The target is the bacterial large ribosomal subunit protein bL21.

Target sequence: MLAVIATGGKQYLVKNGEVLKIEKLEVVAGDKVNFDKVLLMADDDGSNAKVGTPYLDGVKVEANVVRQGKNRTLRVEKFKRKVRYHKVHGQRQRFTEVKFA

Starting antibody Fv, with heavy (H:) and light (L:) chains each numbered sequentially: VH: EVQLQESGPSLVKPSQTLSLTCSVTGDSITKRNWSWIRKFPGNKLEYMGYIDYKGNTFYHPSLKSRISITRDTSKNQYYLQLNSVTTEDTATYYCASNPLDVWGAGTTVTVSS VL: DIVLTQSPATLSVTPGDSVSLSCRASQSVGKIIHWYQQKSHESPRLLIKYSLFQNSGIPSRFSGSGSGTDFTLSINSVETEDFGMYFCQQAFEKPATFGGGTKLEIK

Predicted structure:
């Protein structure tokens, strides 16, 4: 099964068994999470797609929380005289990693 | 079948407020999210913002201080208000459903003295 | 904002040719890419949603592929009615952004 979910102000196309980093949720590793903002549901090959307007009523997508984390800021550790123009120090985004059933 | 139609002025003076109406037929505006998009001369598209099915809004950050999107559920209409326009706001303005599968015909607005 | 770069800017082809249009994102957008066609004096028309799903009523010669940062719209055997502008759009994160477009024109 393929699905498009909306969570944390973002959208994700997900499939069964997929592990995915999503916008942080207030959950702990081992929790189950249900996503009820489902924009699309389809078979594994993309067939029989049902599209919400905006969301499919009565449809939920379940996932297990794997961990909480932060994205790594891309940084060149060996500072050459020219490094300052290639990489920008940015804030680390927090994420929740989940596994879909 | 859902249909959308923009209406409003084709000419607005700098520093004035641009006000556009999108009239929706074929479905209730409370059942979908609704967007405003504009196309500049040179084929550049900008997603201006939307109003969701609950009436909550999102605005493009560059427009946030001067944009307003509202709706009137009794008239099945939603609106764009863009304050303090400049010549850089000259564009064709579209209303559209979200996701953007149904679009209005577009209305060209020129900002000029 | 996520920048989408479309290439080529202009693609000149003969009807019957098969073509691929590229859209590259400045960061991963997963598969949350939509493709639009806009012919002269018309509003945009949604072709492909979520990288893969053909919109209702769209001819089967249009297909989409890609994930992450690299996306492709394919047109198998271009017809004369297909000439016009093609735009990609990400809806992965706000604000949604569009690519600069590819003009498909007759050779």
């Amino acid at each position: 099964m393929l699905a498009v979910i909306a969570t944390g102000g973002k959208q994700y196309l997900v499939k069964n068994g997929e592990v995915l980093k999503i916008e942080k949720l207030e959950v702990v590793a081992g929790d189950k999470v249900n996503f009820d903002k489902v924009l699309l549901m389809a078979d594994d090959d993309g067939s029989n797609a049902k599209v919400g307007t905006p969301y499919l009523d009565g449809v939920k997508v379940e996932a297990n929380v794997v961990r909480q984390g932060k994205n790594r800021t891309l940084r060149v550790e060996k500072f050459k005289r020219k490094v300052r123009y290639h990489k920008v120090h940015g804030q680390r985004q927090r994420f929740t990693e989940v596994k879909f059933a | 079948e859902v249909q959308l139609q923009e209406s409003g002025p084709s000419l607005v003076k700098p520093s004035q407020t641009l006000s556009l109406t999108c009239s929706v037929t074929g479905d209730s505006i409370t059942k979908r999210n609704w967007s405003w998009i504009r196309k500049f001369p040179g084929n550049k598209l900008e997603y201006m913002g939307y109003i969701d099915y609950k009436g909550n809004t999102f605005y493009h950050p560059s427009l946030k201080s001067r944009i307003s999107i509202t709706r009137d559920t009794s008239k099945n209409q939603y609106y764009l208000q863009l304050n303090s326009v400049t010549t850089e706001d000259t564009a064709t303005y579209y209303c559209a459903s979200n996701p953007l599968d149904v679009w209005g015909a577009g209305t060209t607005v020129t900002v000029s003295s | 904002d996520i920048v989408l770069t479309q290439s080529p800017a202009t693609l000149s082809v003969t009807p019957g040719d098969s073509v691929s249009l590229s859209c590259r994102a400045s960061q991963s957008v997963g598969k949350i890419i939509h493709w639009y066609q806009q012919k002269s004096h018309e509003s945009p028309r949604l072709l492909i949603k979520y990288s893969l799903f053909q919109n209702s009523g769209i001819p089967s010669r249009f297909s989409g592929s890609g994930s992450g940062t690299d996306f492709t719209l394919s047109i198998n055997s271009v017809e004369t009615e297909d000439f016009g502008m093609y735009f990609c759009q990400q809806a992965f994160e706000k604000p949604a952004t569009f690519g600069g477009g590819t003009k498909l024109e007759i050779k």

Every structure and binding change here is a computed prediction, unconfirmed by measurement.

## Variant 1: L:Phe92Pro

Q: Does L:Phe92Pro show enhanced predicted affinity over the starting design, our initial template?

A: No, greatly diminished. In CDR-L3, L:Phe92 rests against target Lys10 and Tyr12 and makes a backbone-to-backbone hydrogen bond with target Gln11. Proline yields no reliable bound structure, plausibly because it removes the aromatic ring and constrains the backbone.

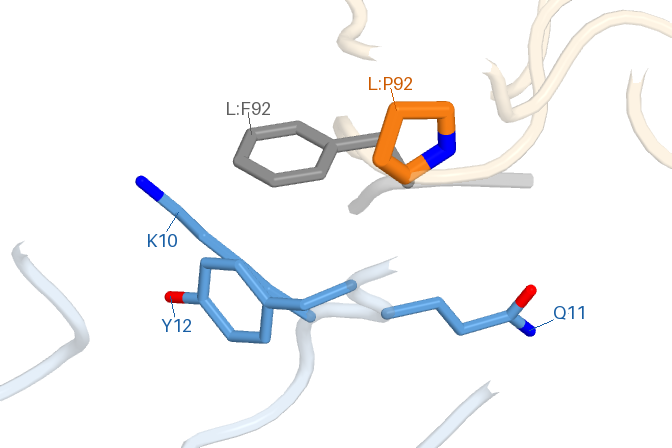
L:Phe92Pro beside target Lys10, Gln11 and Tyr12, with the old side chain gray, the new one orange and the target blue. The close-ups each come from a single predicted structure, whose polar contacts are dashed; a bond that most other predictions lack is treated as absent in the text.

## Variant 2: L:Ile32Asn and L:Glu93Asn

Q: What's the verdict on L:Ile32Asn with L:Glu93Asn?

A: Unfavourable, with much weaker predicted binding. L:Ile32 in CDR-L1 lies against target Gln11, Tyr12 and Leu13, while L:Glu93 forms a salt bridge with target Lys10. The pair gives up a hydrophobic side chain and a complementary charge, and either loss could explain why the complex becomes uncertain.

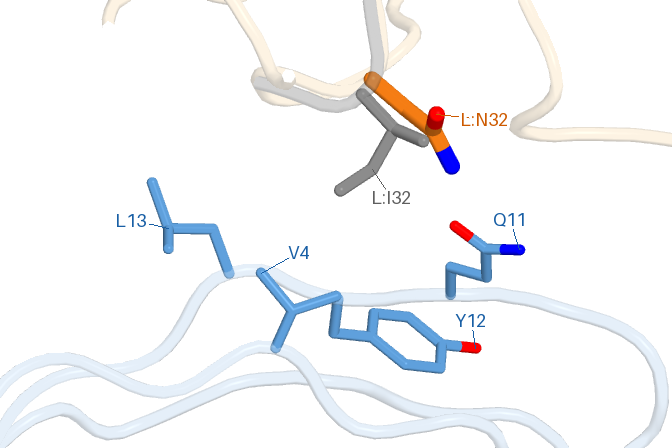
L:Ile32Asn, laid onto the template's pose, near target Gln11, Tyr12 and Leu13.

## Variant 3: H:Tyr53Lys and L:Ile32Leu

Q: Up, down or flat: how do H:Tyr53Lys and L:Ile32Leu affect predicted binding?

A: Far down. H:Tyr53 in CDR-H2 contacts Pro54 and Tyr55 in a target loop, and lysine replaces its ring with a flexible, charged chain. Leucine keeps L:32 hydrophobic but moves the branch point. No dependable pose emerges, and the two effects can't be separated.

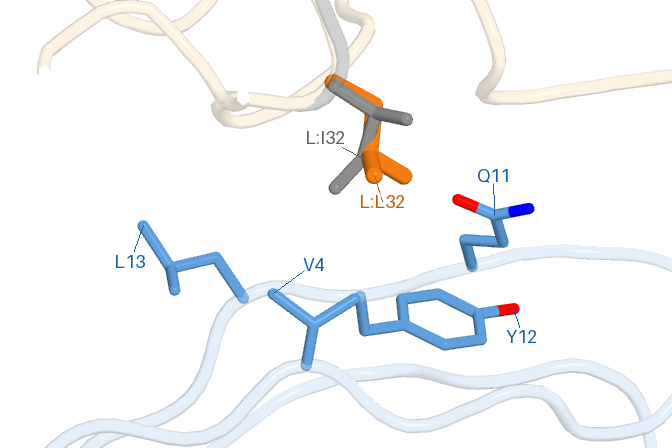
L:Ile32Leu, overlaid on the template's pose, near target Gln11, Tyr12 and Leu13.

## Variant 4: L:Phe92Arg

Q: Is L:Phe92Arg predicted to enhance affinity?

A: No, it falls sharply, and the binding mode is unresolved. Arginine is large but probably a poor substitute for the ring against target Tyr12. It would also bring positive charge close to target Lys10.

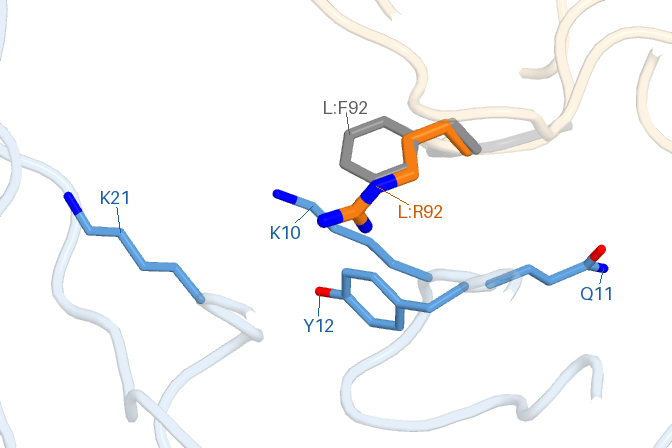
L:Phe92Arg, laid onto the template's pose, with target Lys10, Gln11, Tyr12 and Lys21.

## Variant 5: L:Pro95Leu

Q: What's the verdict on L:Pro95Leu?

A: Favourable: predicted binding improves, and this becomes the template. Neither proline nor leucine at this CDR-L3 position holds a lasting contact with the target. Next door, L:Lys94 now meets target Gly9, while L:Glu93 loses its packing against target Lys10 but keeps the salt bridge. Removing proline may let the loop settle differently, an indirect benefit.

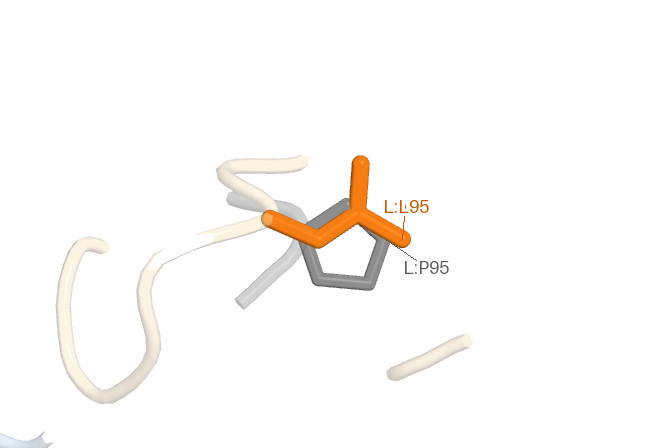
L:Pro95Leu, with no target residue close enough to draw.

## Variant 6: L:Leu52Ile

Q: Does L:Leu52Ile move predicted binding up, down or flat?

A: Flat, so the template stays. In CDR-L2, leucine only grazes target Leu13, and isoleucine only grazes target Leu2. Trading one marginal hydrophobic contact for another seems to matter little.

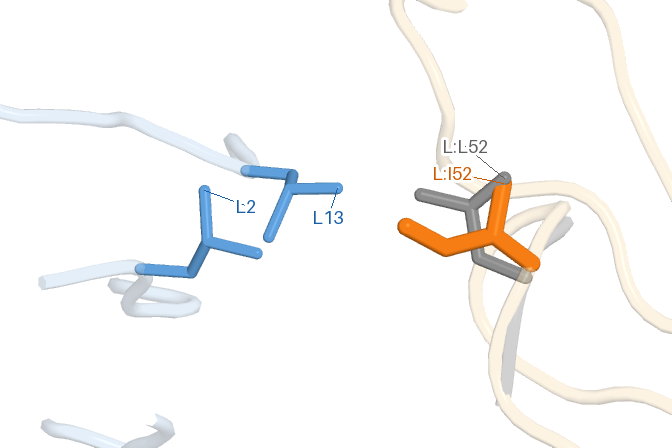
L:Leu52Ile with target Leu2 and Leu13.

## Variant 7: L:Phe92Val

Q: Does L:Phe92Val improve on the template's predicted affinity?

A: No, it is greatly diminished, with no trustworthy pose. Valine is hydrophobic, but probably too short to cover target Lys10 and Tyr12 as the ring does.

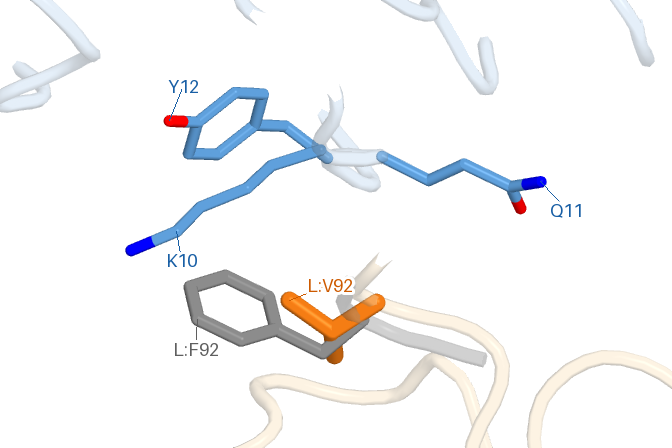
L:Phe92Val beside target Lys10, Gln11 and Tyr12.

## Variant 8: L:Ile32Ser

Q: What's the verdict on L:Ile32Ser?

A: Unfavourable: predicted binding is far weaker. In this template, L:Ile32 sits against target Gln11 and Tyr12, and with small, polar serine the antibody can't be placed reliably. This mutation comes alone, so it shows that L:32 matters, probably through isoleucine's nonpolar fit against the strand.

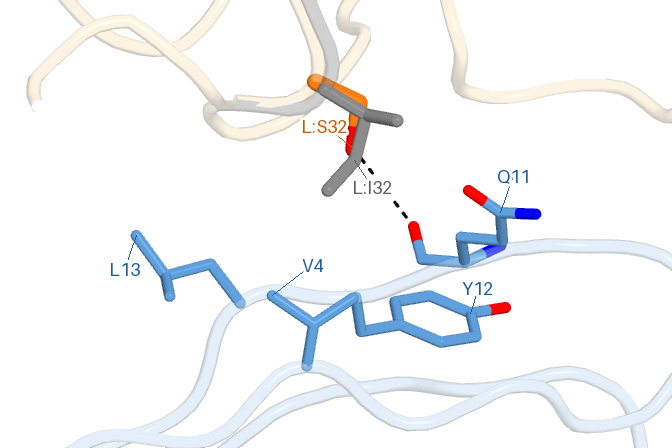
L:Ile32Ser near target Val4, Gln11, Tyr12 and Leu13.

## Variant 9: H:Lys31Thr and L:Ile32Asn

Q: Up, down or flat for predicted binding with H:Lys31Thr and L:Ile32Asn?

A: Steeply down, leaving the complex ill defined. H:Lys31 in CDR-H1 merely brushes target Thr53 and Pro54. Losing isoleucine's fit against target Gln11 and Tyr12 is the likelier cause, given the serine result, though the heavy-chain mutation may contribute.

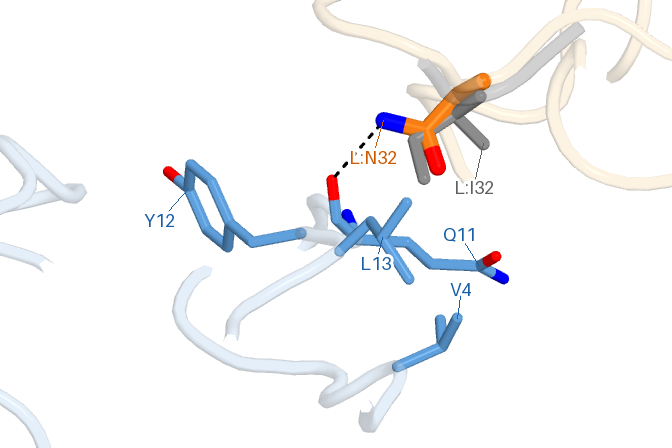
L:Ile32Asn near target Val4, Gln11, Tyr12 and Leu13.

## Variant 10: L:Phe92Asn

Q: Does L:Phe92Asn show enhanced predicted affinity?

A: No, much diminished. Asparagine keeps the backbone hydrogen bond to target Gln11 but loses the contacts with target Lys10 and Tyr12. L:Glu93 regains its packing against that lysine without making up the difference. The backbone bond is apparently insufficient without the ring.

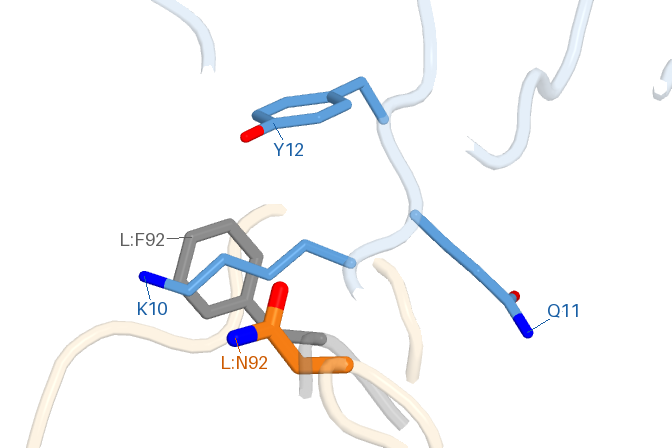
L:Phe92Asn beside target Lys10, Gln11 and Tyr12.

## Variant 11: L:Phe53Trp

Q: What's the verdict on L:Phe53Trp?

A: Unfavourable, with weaker predicted binding. L:Phe53 in CDR-L2 touches target Leu40, Ala42, Gly46 and Ala49. Tryptophan keeps Leu40 and Gly46, swaps the alanines for Leu2 and Leu13, and hydrogen bonds to the Gly46 backbone. These contacts don't explain the decline, although the bulkier ring may fit awkwardly.

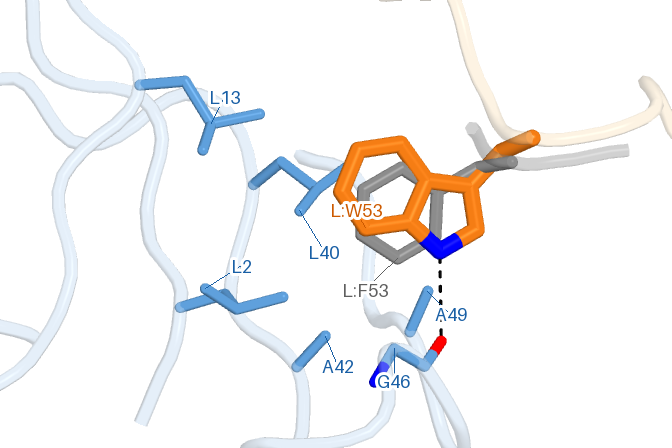
L:Phe53Trp among target Leu2, Leu13, Leu40, Ala42, Gly46 and Ala49.

## Variant 12: L:Glu93Gly

Q: Does L:Glu93Gly send predicted binding up, down or flat?

A: Far down. The salt bridge to target Lys10 disappears, and glycine only skims target Gly9 and Lys10. Neighbouring L:Phe92 also loses contact with target Tyr12, suggesting that glycine loosens the loop as well as removing the charge.

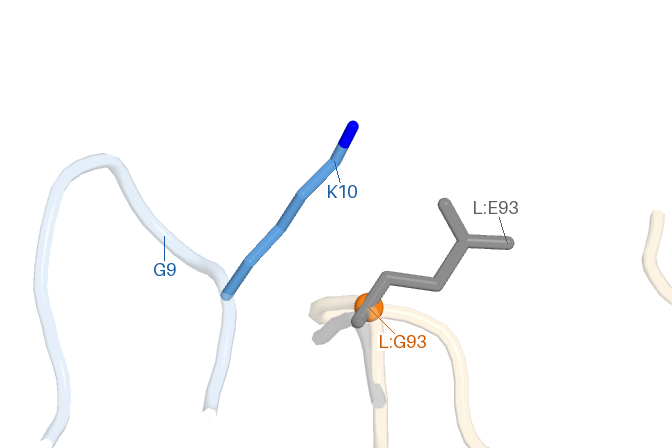
L:Glu93Gly with target Gly9 and Lys10.

## Variant 13: L:Ile32Thr and L:Phe92Asp

Q: Are L:Ile32Thr and L:Phe92Asp together predicted to enhance affinity?

A: No, it drops heavily, with no credible bound structure. Both original side chains lean on target Tyr12, and both replacements are smaller and more polar. Any attraction between aspartate and target Lys10 appears unable to compensate.

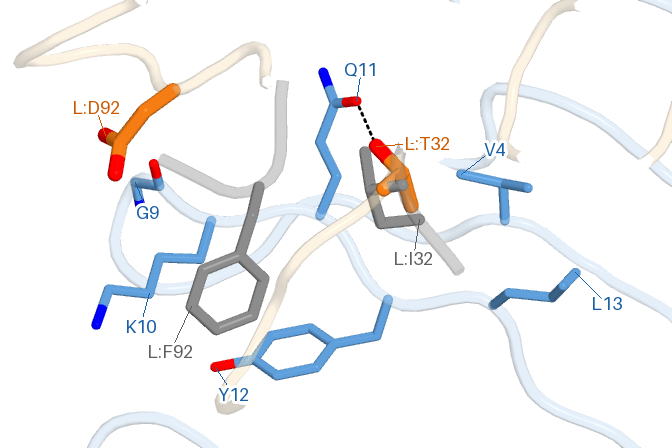
L:Ile32Thr and L:Phe92Asp along target Gly9 to Leu13.

## Variant 14: L:Ile32Ala and L:Lys49Thr

Q: What's the verdict on L:Ile32Ala with L:Lys49Thr?

A: Unfavourable, with a large predicted loss and an uncertain pose. Framework residue L:Lys49 has only a glancing contact with target Val51. Alanine probably leaves a gap against target Gln11 and Tyr12, though this pair doesn't isolate that effect.

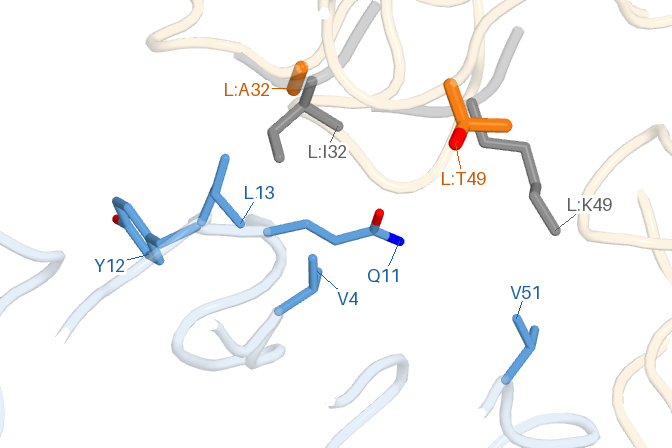
L:Ile32Ala and L:Lys49Thr with target Gln11, Tyr12, Leu13 and Val51.

## Variant 15: L:Phe92Thr

Q: Up, down or flat: what does L:Phe92Thr do to predicted binding?

A: Sharply down, and no convincing complex forms. Threonine is shaped like valine and likely shares its problem: too little surface to span target Lys10 and Tyr12.

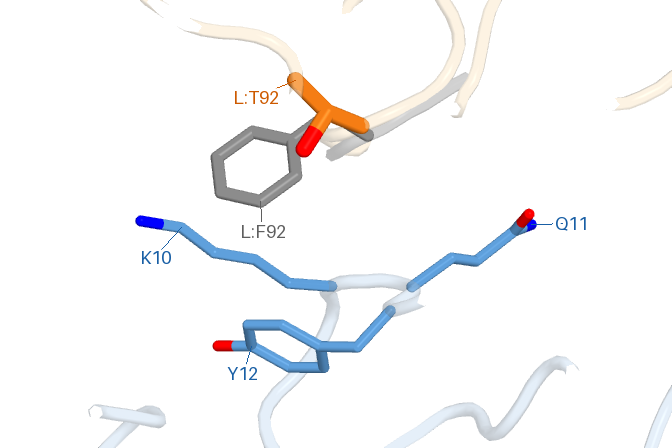
L:Phe92Thr beside target Lys10, Gln11 and Tyr12.

## Variant 16: L:Leu52Phe and L:Phe53Ile

Q: Do L:Leu52Phe and L:Phe53Ile enhance predicted affinity?

A: Yes, and both join L:Pro95Leu in the template. Where leucine only grazed target Leu13, L:Phe52 sits firmly against target Leu2. L:Ile53 keeps target Leu40 and Gly46 while giving up Ala42 and Ala49. Shifting the ring along by one position may suit this hydrophobic patch, but neither mutation can take sole credit.

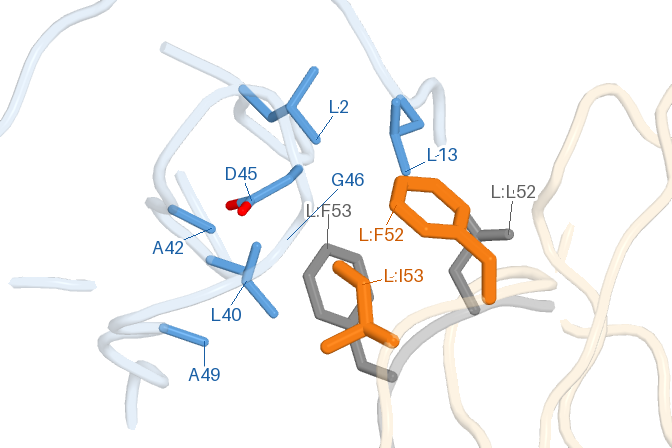
L:Leu52Phe and L:Phe53Ile with target Leu2, Leu13, Leu40 and Gly46.

## Variant 17: L:Gly30Asn

Q: What's the verdict on L:Gly30Asn?

A: Favourable: predicted binding improves, and the mutation joins the template. Glycine at this CDR-L1 position makes no stable target contact. Asparagine lies against target Tyr12 and hydrogen bonds to the backbone of target Leu13. Its amide likely suits the exposed backbone of this strand, extending the antibody's grip.

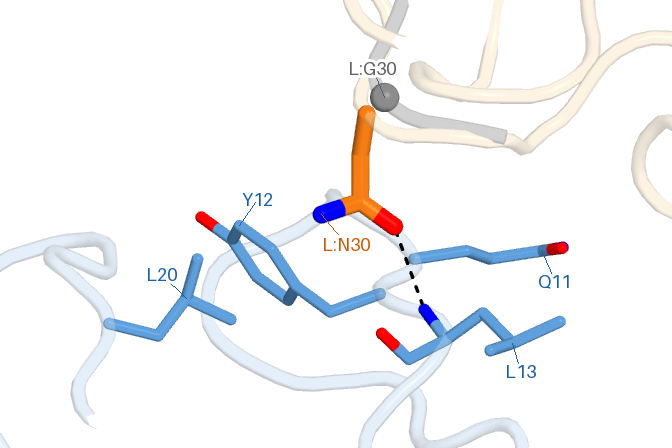
L:Gly30Asn with target Gln11, Tyr12, Leu13 and Leu20.

## Variant 18: L:Ile32Leu and L:Phe92Gly

Q: Is predicted binding up, down or flat with L:Ile32Leu and L:Phe92Gly?

A: Far down, without a reliable pose. Glycine removes the ring from target Lys10 and Tyr12, while leucine reshapes the side chain facing target Gln11, Tyr12 and Leu13. Losing the ring could be enough, so leucine's own effect remains unknown.

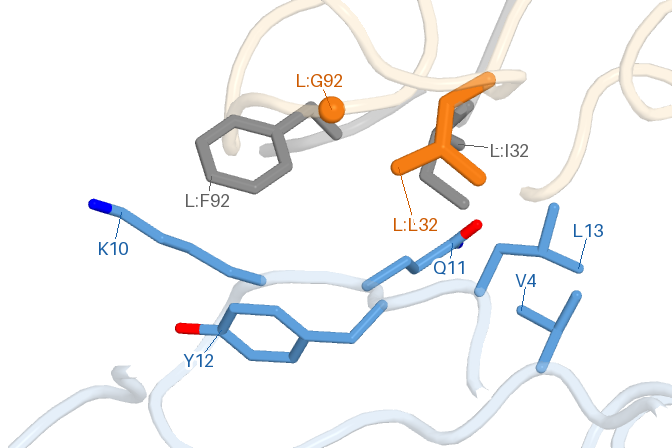
L:Ile32Leu and L:Phe92Gly along target Lys10 to Leu13.

## The resulting design

Variant 17 is the best overall, carrying L:Gly30Asn, L:Leu52Phe, L:Phe53Ile and L:Pro95Leu. It is predicted to bind far better than the starting design, with a confidently modelled interface.

Final sequence: VH: EVQLQESGPSLVKPSQTLSLTCSVTGDSITKRNWSWIRKFPGNKLEYMGYIDYKGNTFYHPSLKSRISITRDTSKNQYYLQLNSVTTEDTATYYCASNPLDVWGAGTTVTVSS VL: DIVLTQSPATLSVTPGDSVSLSCRASQSVNKIIHWYQQKSHESPRLLIKYSFIQNSGIPSRFSGSGSGTDFTLSINSVETEDFGMYFCQQAFEKLATFGGGTKLEIK

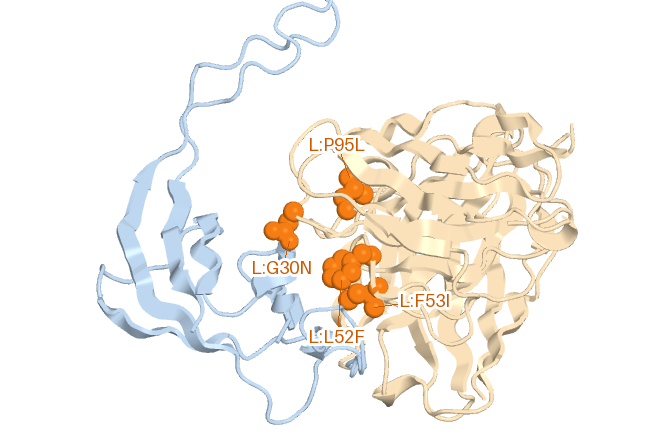
The final complex, with the target pale blue, the antibody pale orange and the mutated side chains as orange spheres.

## What bL21 wants from a binder

The predictions favor a close fit along the target strand from Lys10 to Leu13. That means keeping phenylalanine at L:92 and isoleucine at L:32, with asparagine at L:30 to reach the strand's backbone. They also favor glutamate at L:93 beside target Lys10, although the final model shows packing there without the salt bridge. Leucine is preferred to proline at L:95, apparently for its effect on the loop.

On the hydrophobic patch of target Leu2, Val4 and Leu40, the favored pairing is L:Phe52 with L:Ile53, alongside the untested L:Tyr50. H:Arg32, H:Asn33 and H:Tyr53 meet the target loop at Thr53 and Pro54, but no variant isolates their contributions.

The predictions argue against small, polar or charged replacements at L:92, smaller or polar side chains at L:32, glycine at L:93 and tryptophan at L:53.